A proline sits in a surface loop of the target, offering its small nonpolar ring to any helix that lies across it. Close by are a valine, a pair of serines and a positively charged arginine. This patch belongs to an NAD(P)-dependent oxidoreductase from Cryobacterium glaciale, and the sequence used here may be just one domain of the enzyme.

The target: MEMHVGVIGLGTMGKTLTESLIAEEHAVAVWDRHPEKVATTGMIGASPSVSARQVAEVSDIVFLALPNADAVREVVLDPEVGVLAGLRAGSILIDMSTASPDLAVELSDAVTARGEGRRYVDAPV

The starting design, a 94-residue helical minibinder: MEEKEKLIEEFEEEMEKAKTRKEKKRVAMAYSIVFAAKAKEYKGDEELAREYIKIMVKVLKKYIDVDVDYLEKFLRDAGLDEEFIEIAREYLEQ

Predicted complex (target, then binder):
Amino acid sequence: MEMHVGVIGLGTMGKTLTESLIAEEHAVAVWDRHPEKVATTGMIGASPSVSARQVAEVSDIVFLALPNADAVREVVLDPEVGVLAGLRAGSILIDMSTASPDLAVELSDAVTARGEGRRYVDAPV
Amino acid sequence: MEEKEKLIEEFEEEMEKAKTRKEKKRVAMAYSIVFAAKAKEYKGDEELAREYIKIMVKVLKKYIDVDVDYLEKFLRDAGLDEEFIEIAREYLEQ
């Protein structure tokens, strides 16, 4: 079964991860709040998405590579277009951002509360 | 040089490089997202915002073959308000 991967945040880390995933022949959906970064990353073979929710809706694993805790909270928890709103049953949200320990607990609780095997993993780099 | 014209030139250059249907759809989606974001950014300049919406709808229509339901979901996800979604519907029907 093919694994569908999402990458949210297309700064240096997110773009590098996306390039590596594409080189390994994974299908990669991408989003960043800066639409020009979505377009640039689309040109190297990623699937552009209009929102973080859309990335989550099509992915089995979603990576967050965002610059700070405020960005992570906003992007994950927005009730209409956030990651959590689109997170699929059984999927995994992997947070590579340098979010605070308090935020990581908050996100883990929110993901777990959605149930159906959804998981949150804090994996800062 | 004017930002809108530059973005259109970039879209055309990338579309010319695209060789497969899949590649063309990817370019179309990427730039439709950019045009929608520009329409949102220039909400206070109705004429410019409408120009971006018109371009976006043309690109989606030509390469993605969208219907009304798809367009509305796309635009809501992009953060455009109902006024702009109504404008996009009008262009889709043309």

All the structures and binding outcomes that follow are computed, and none has been measured.

At the start, the binder's second helix lies over the target's Pro48 and reaches toward Pro35. Its first helix touches the target's Met43, and its fourth meets Val50, Ser51, Arg53 and Glu57. A script picks the replacements, and each candidate is compared with the incumbent, the best design so far.

## Candidate 1: Lys73

K73R is expected to help, and it becomes part of the incumbent. The binder's Lys73, on the fourth helix, forms a salt bridge with the target's Glu57 while sitting near the like charge of Arg53. Arginine keeps both relationships, so the contacts alone don't explain the gain. Its broad guanidinium group may simply pair with the glutamate more comfortably.

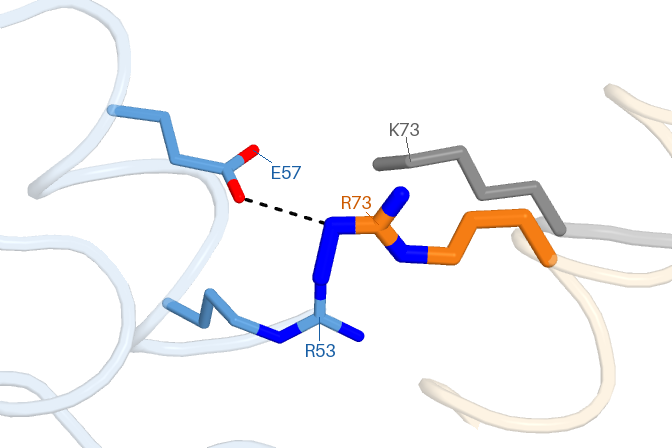
K73R beside the target's Arg53 and Glu57, with the old side chain in gray, the new one in orange and target residues in blue. The close-ups each come from a single predicted structure, whose polar contacts are dashed; a bond that most other predictions lack is treated as absent in the text.

## Candidate 2: Asp77

With D77M, the modelled interaction gets much weaker. In the incumbent, Asp77 on the fourth helix rests against the target's Val50, Ser51 and Val81, hydrogen bonds to Ser51 and forms a salt bridge with Arg53. The methionine variant cannot be placed reliably on the target. A nonpolar side chain might suit the valines, but it probably cannot make up for the carboxylate's polar partnerships.

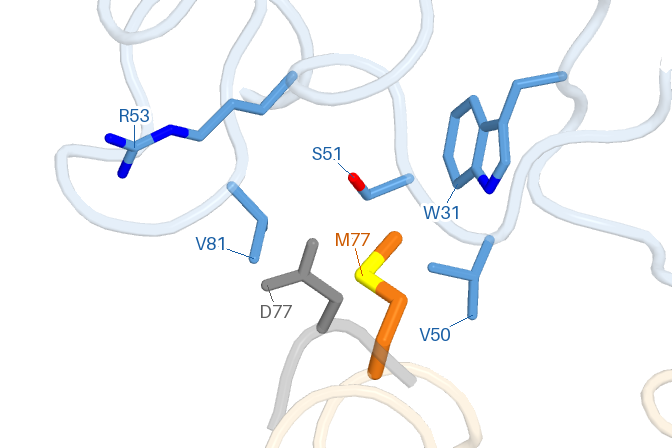
D77M among the target's Trp31, Val50, Ser51, Arg53 and Val81.

## Candidate 3: Ala30

A30G strengthens the modelled interaction and is carried forward. Ala30, on the binder's second helix, presses its methyl group against the target's Ala39 and Pro48, while glycine only grazes them. Glycine usually costs a helix some stability, so this is a surprise. One reading is that space is tight here, and removing the methyl lets the surrounding side chains settle better.

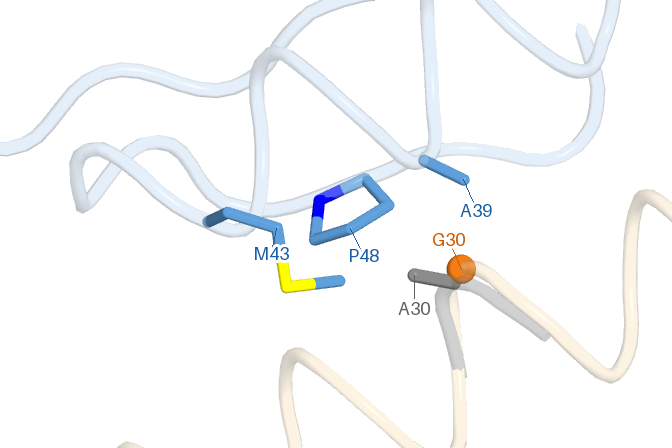
A30G with the target's Ala39, Met43 and Pro48.

## Candidate 4: Phe84

F84L makes no real difference to predicted binding, so the incumbent keeps its phenylalanine. The position is on the binder's fifth helix, and neither side chain holds a lasting contact with the target. One hydrophobic residue appears to stand in for the other.

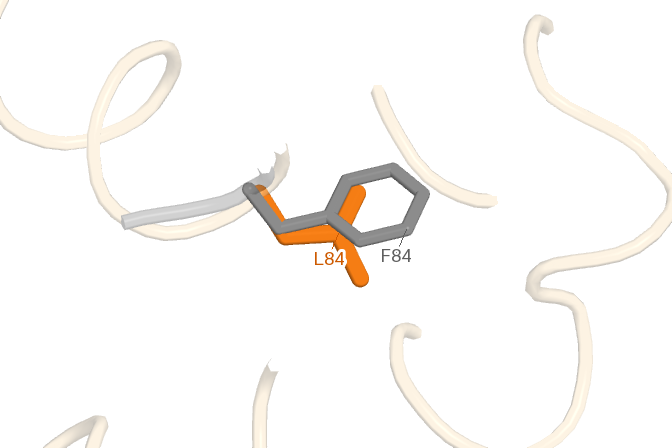
F84L, with no target residue near enough to draw.

## Candidate 5: Arg26

R26A is expected to hurt badly. The binder's Arg26 lies on the second helix, against the target's Gly45 and Pro48, and with alanine there is no convincing bound arrangement. The arginine has no salt bridge here, so its value probably lies in its reach. A long side chain can drape along a loop that a methyl group cannot get to.

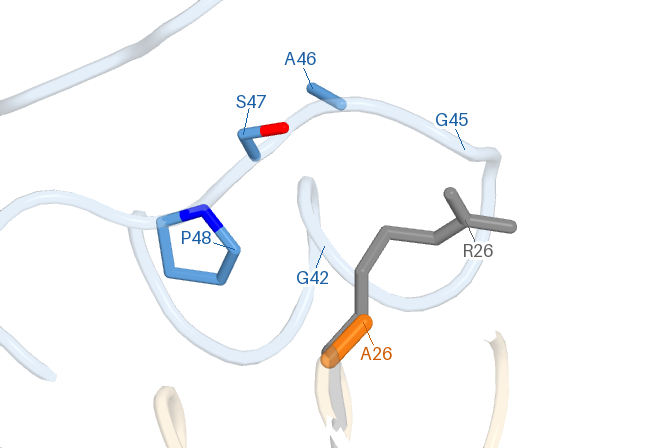
R26A laid onto the earlier design's pose, near the target's Gly42, Gly45, Ala46, Ser47 and Pro48.

## Candidate 6: Ile33

The modelled interaction gets far weaker with I33F. Ile33, further along the second helix, nestles against the target's Pro35, Pro48, Ser49 and Val50. With phenylalanine in its place, the binder's position becomes uncertain. Both residues are hydrophobic, which points to shape: a long, flat ring may not fit where a compact, branched side chain does.

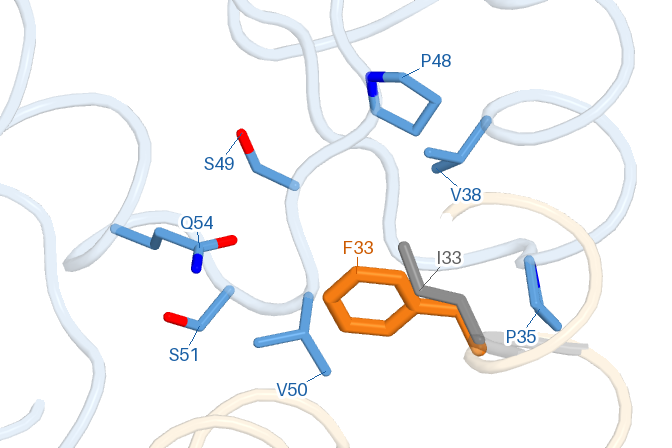
I33F laid onto the earlier design's pose, among the target's Pro35, Val38, Pro48, Ser49, Val50, Ser51 and Gln54.

## Candidate 7: Asp77

D77W is also expected to hurt a great deal. The incumbent's aspartate bonds with the target's Ser51 and Arg53, whereas the tryptophan variant finds no dependable way to dock. Like methionine, tryptophan removes the negative charge and adds bulk, and either change could be the problem.

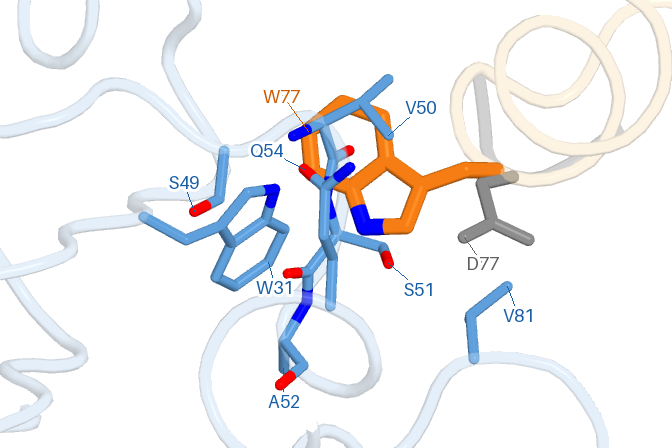
D77W laid onto the earlier design's pose, with the target's Trp31, Ser49, Val50, Ser51, Ala52, Gln54 and Val81.

## Candidate 8: Glu93

After E93A, the modelled interaction is essentially unchanged, and the replacement is not kept. Glu93 sits near the binder's C-terminus, on the fifth helix, and neither it nor alanine engages the target consistently. A charge outside the interface seems to count for little here.

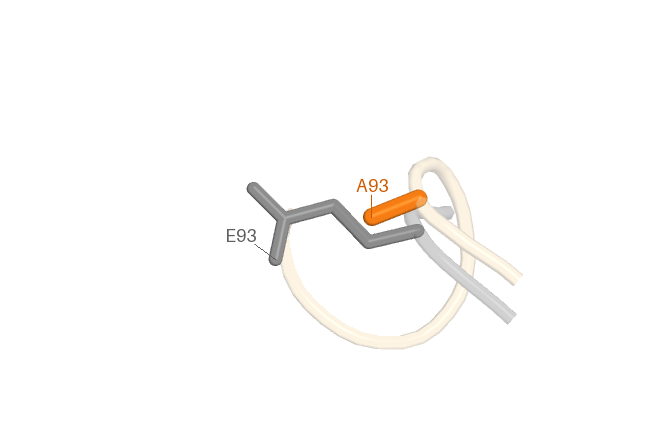
E93A, with no target residue close enough to show.

## Candidate 9: Ile64

I64L is expected neither to help nor to hurt, and the incumbent stands. This position on the binder's third helix has no regular partner on the target before or after. Leucine is an isomer of isoleucine, and moving the branch point apparently leaves the binding face undisturbed.

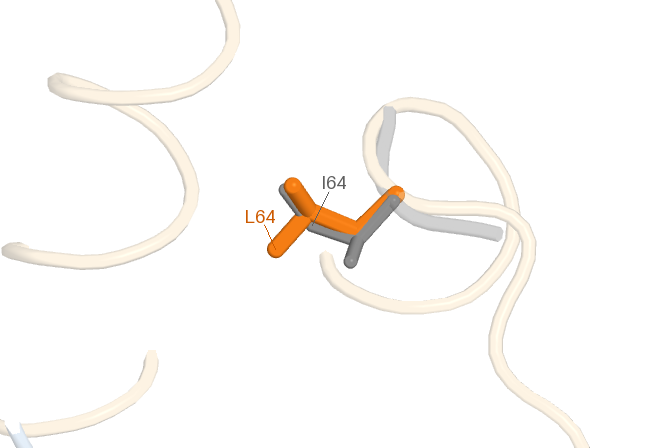
I64L, with no target residue within drawing range.

## Candidate 10: Arg73

R73Y weakens the modelled interaction. Tyrosine leans on the target's Gln54 and hydrogen bonds to Glu57, giving up arginine's salt bridge. The binder's Asp77 also loses its contact with Val50. Although the like-charge pairing with the target's Arg53 is gone, the trade is unfavorable, which suggests that a positive charge facing Glu57 is worth that cost.

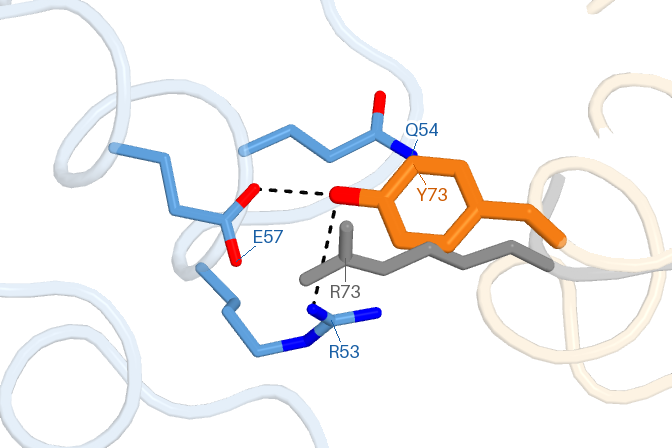
R73Y next to the target's Arg53, Gln54 and Glu57.

## Candidate 11: Glu14

E14N is expected to help, and it joins K73R and A30G in the incumbent. On the binder's first helix, both the old glutamate and the new asparagine touch the target's Met43, so no new contact accounts for the improvement. A shorter, neutral side chain may be an easier neighbor for a nonpolar methionine than a carboxylate, which prefers to stay in water.

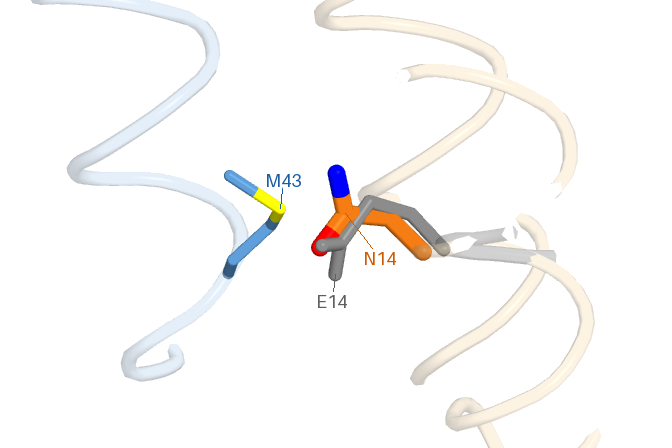
E14N beside the target's Met43.

## Candidate 12: Ile33

Predicted binding falls sharply with I33K. The incumbent's isoleucine fits against the target's Pro48, Ser49 and Val50, and the lysine variant has no well-defined place on the target. Lysine lacks the branched shape, and it brings a charge to a largely nonpolar spot where isoleucine has no acidic partner to pass on.

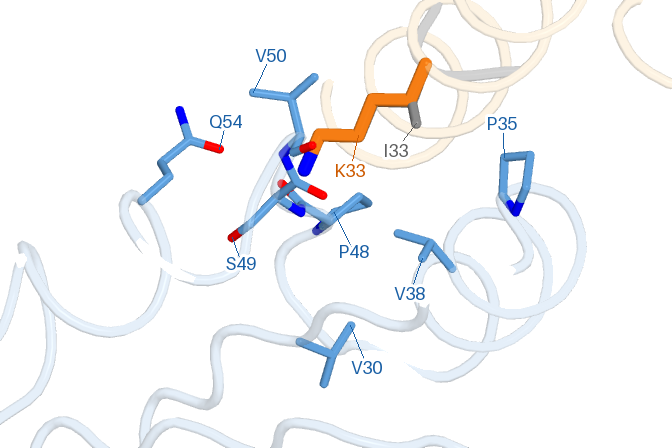
I33K laid onto the earlier design's pose, with the target's Val30, Pro35, Val38, Pro48, Ser49, Val50 and Gln54.

## Candidate 13: Ile33

I33F returns, now on an incumbent carrying Asn14, and the modelled interaction again gets much weaker. Isoleucine's packing against the target's Pro48, Ser49 and Val50 gives way to an uncertain placement. The change on the first helix evidently does nothing to accommodate a ring here.

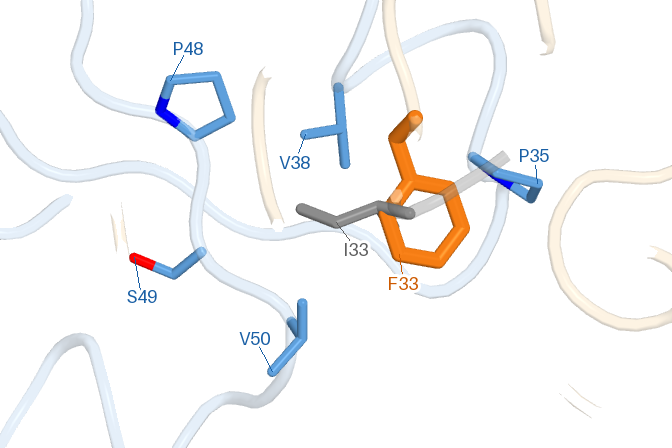
I33F among the target's Pro35, Val38, Pro48, Ser49 and Val50.

## Candidate 14: Phe74

F74D is expected to hurt severely. Phe74, on the binder's fourth helix, covers the target's Val50. Aspartate still touches that valine and adds a hydrogen bond to Gln54. Meanwhile the binder's Asp77 picks up its own hydrogen bond to Gln54 but loses its contact with Val50 and both its packing and its hydrogen bond with Ser51. The ring may therefore do two jobs, shielding the valine and keeping its neighbor in position.

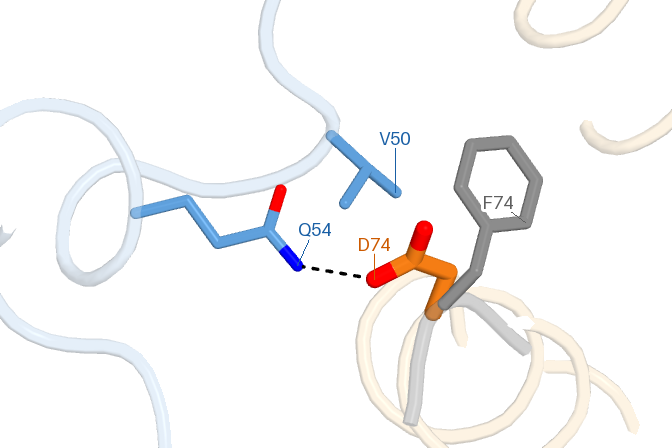
F74D with the target's Val50 and Gln54.

## Candidate 15: Asp77

D77Y makes the modelled interaction far weaker. The contacts look generous: tyrosine lies against the target's Val50, Ser51, Arg53, Gln54 and Glu57, and hydrogen bonds to Arg53 and Glu57. Missing, though, are the salt bridge to Arg53, the hydrogen bond to Ser51 and the touch on Val81. Taken with methionine and tryptophan, this suggests that a small, negative side chain matters more here than a broad footprint.

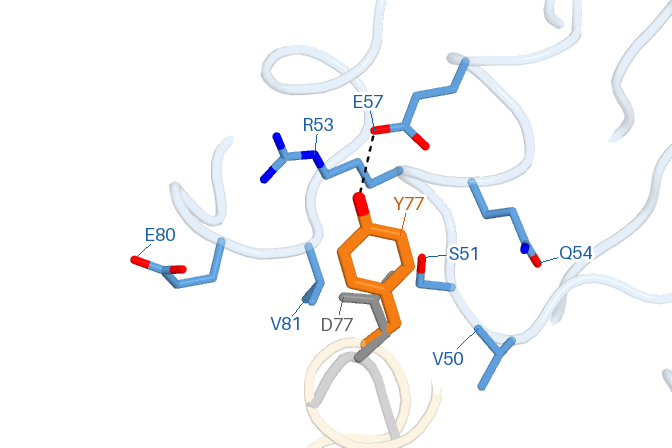
D77Y among the target's Val50, Ser51, Arg53, Gln54, Glu57, Glu80 and Val81.

## Candidate 16: Met29

For M29F, the expected harm is large. Methionine and phenylalanine both reach the target's Pro48 from the binder's second helix, but things shift elsewhere. The binder's Val27 gains a contact with Met43, while its Asp77 comes away from Ser51 and Val81, losing the serine hydrogen bond. Perhaps the rigid ring tips the binder, where flexible methionine molds itself to the proline.

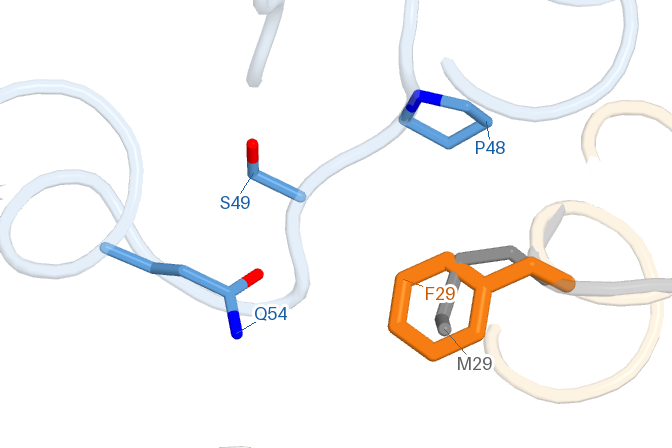
M29F near the target's Pro48, Ser49 and Gln54.

## Candidate 17: Phe74

The modelled interaction gets much weaker with F74L. Leucine touches the target's Val50 just as phenylalanine does, so the contacts don't explain the drop. Since aspartate also fares poorly here, the ring's size or flat face may be what counts, either against the valine or within the binder's own fold.

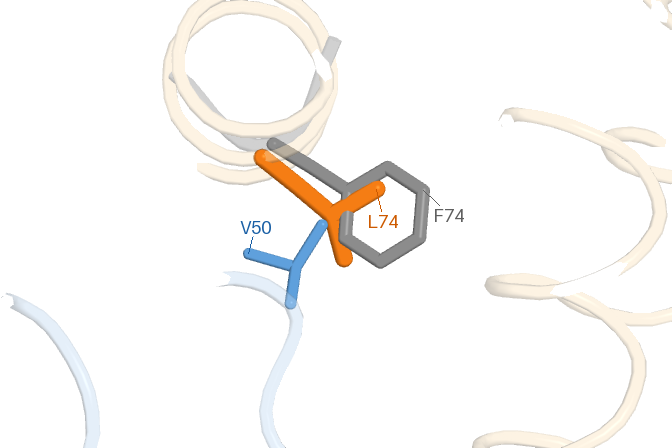
F74L beside the target's Val50.

## Candidate 18: Ile33

I33S is expected to hurt heavily. With serine replacing the isoleucine that meets the target's Pro48, Ser49 and Val50, no trustworthy complex emerges. Serine is small and polar, and probably leaves that surface uncovered. Larger, charged and smaller substitutes all do badly, which points to a close match with isoleucine's shape and hydrophobicity.

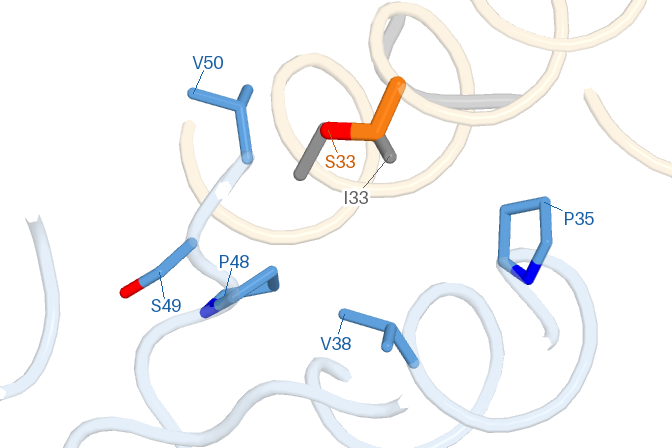
I33S among the target's Pro35, Val38, Pro48, Ser49 and Val50.

## What this target wants

The best design overall carries E14N+A30G+K73R. Its modelled interaction is much stronger than that of the starting design, and its interface is predicted with confidence.

Its sequence: MEEKEKLIEEFEENMEKAKTRKEKKRVAMGYSIVFAAKAKEYKGDEELAREYIKIMVKVLKKYIDVDVDYLERFLRDAGLDEEFIEIAREYLEQ

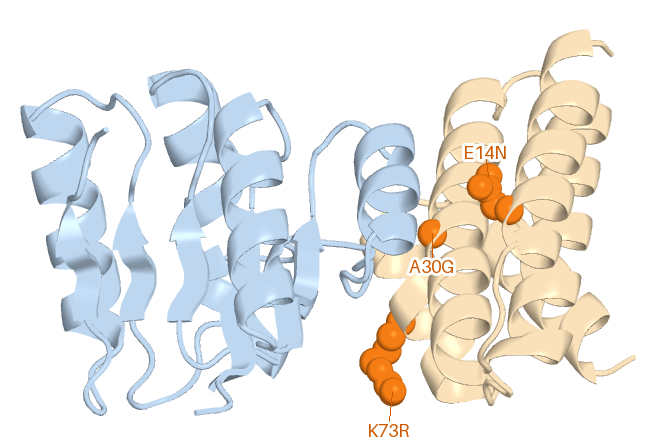
The whole final complex, with the target in pale blue, the binder in pale orange and the side chains that differ from the start as orange spheres.

The predictions favor a binder that closely follows the target's loop from Gly45 to Ser51. On the binder's second helix, that means a long arginine at 26 along Gly45 and Pro48, a flexible methionine at 29 on the proline, and a branched isoleucine at 33 against Pro48, Ser49 and Val50. Glycine is preferred to alanine at 30. The binder's Val34 and Ala37 add contact with the target's Pro35, though neither is varied.

On the fourth helix, the predictions favor phenylalanine at 74 over the target's Val50, and aspartate at 77 to bond with Ser51 and Arg53. Position 73 does best with arginine, whose positive charge faces the target's Glu57. On the first helix, neutral asparagine at 14 suits the target's Met43 better than glutamate does.

They argue against aromatic rings at binder positions 29, 33, 73 and 77, against shrinking 26, 33 or 74, against a charge at 33, and against giving up the negative charge at 77. Extra contacts are no guarantee of better predicted binding, especially when they come at the expense of Asp77's hold on the target's Ser51 and Arg53.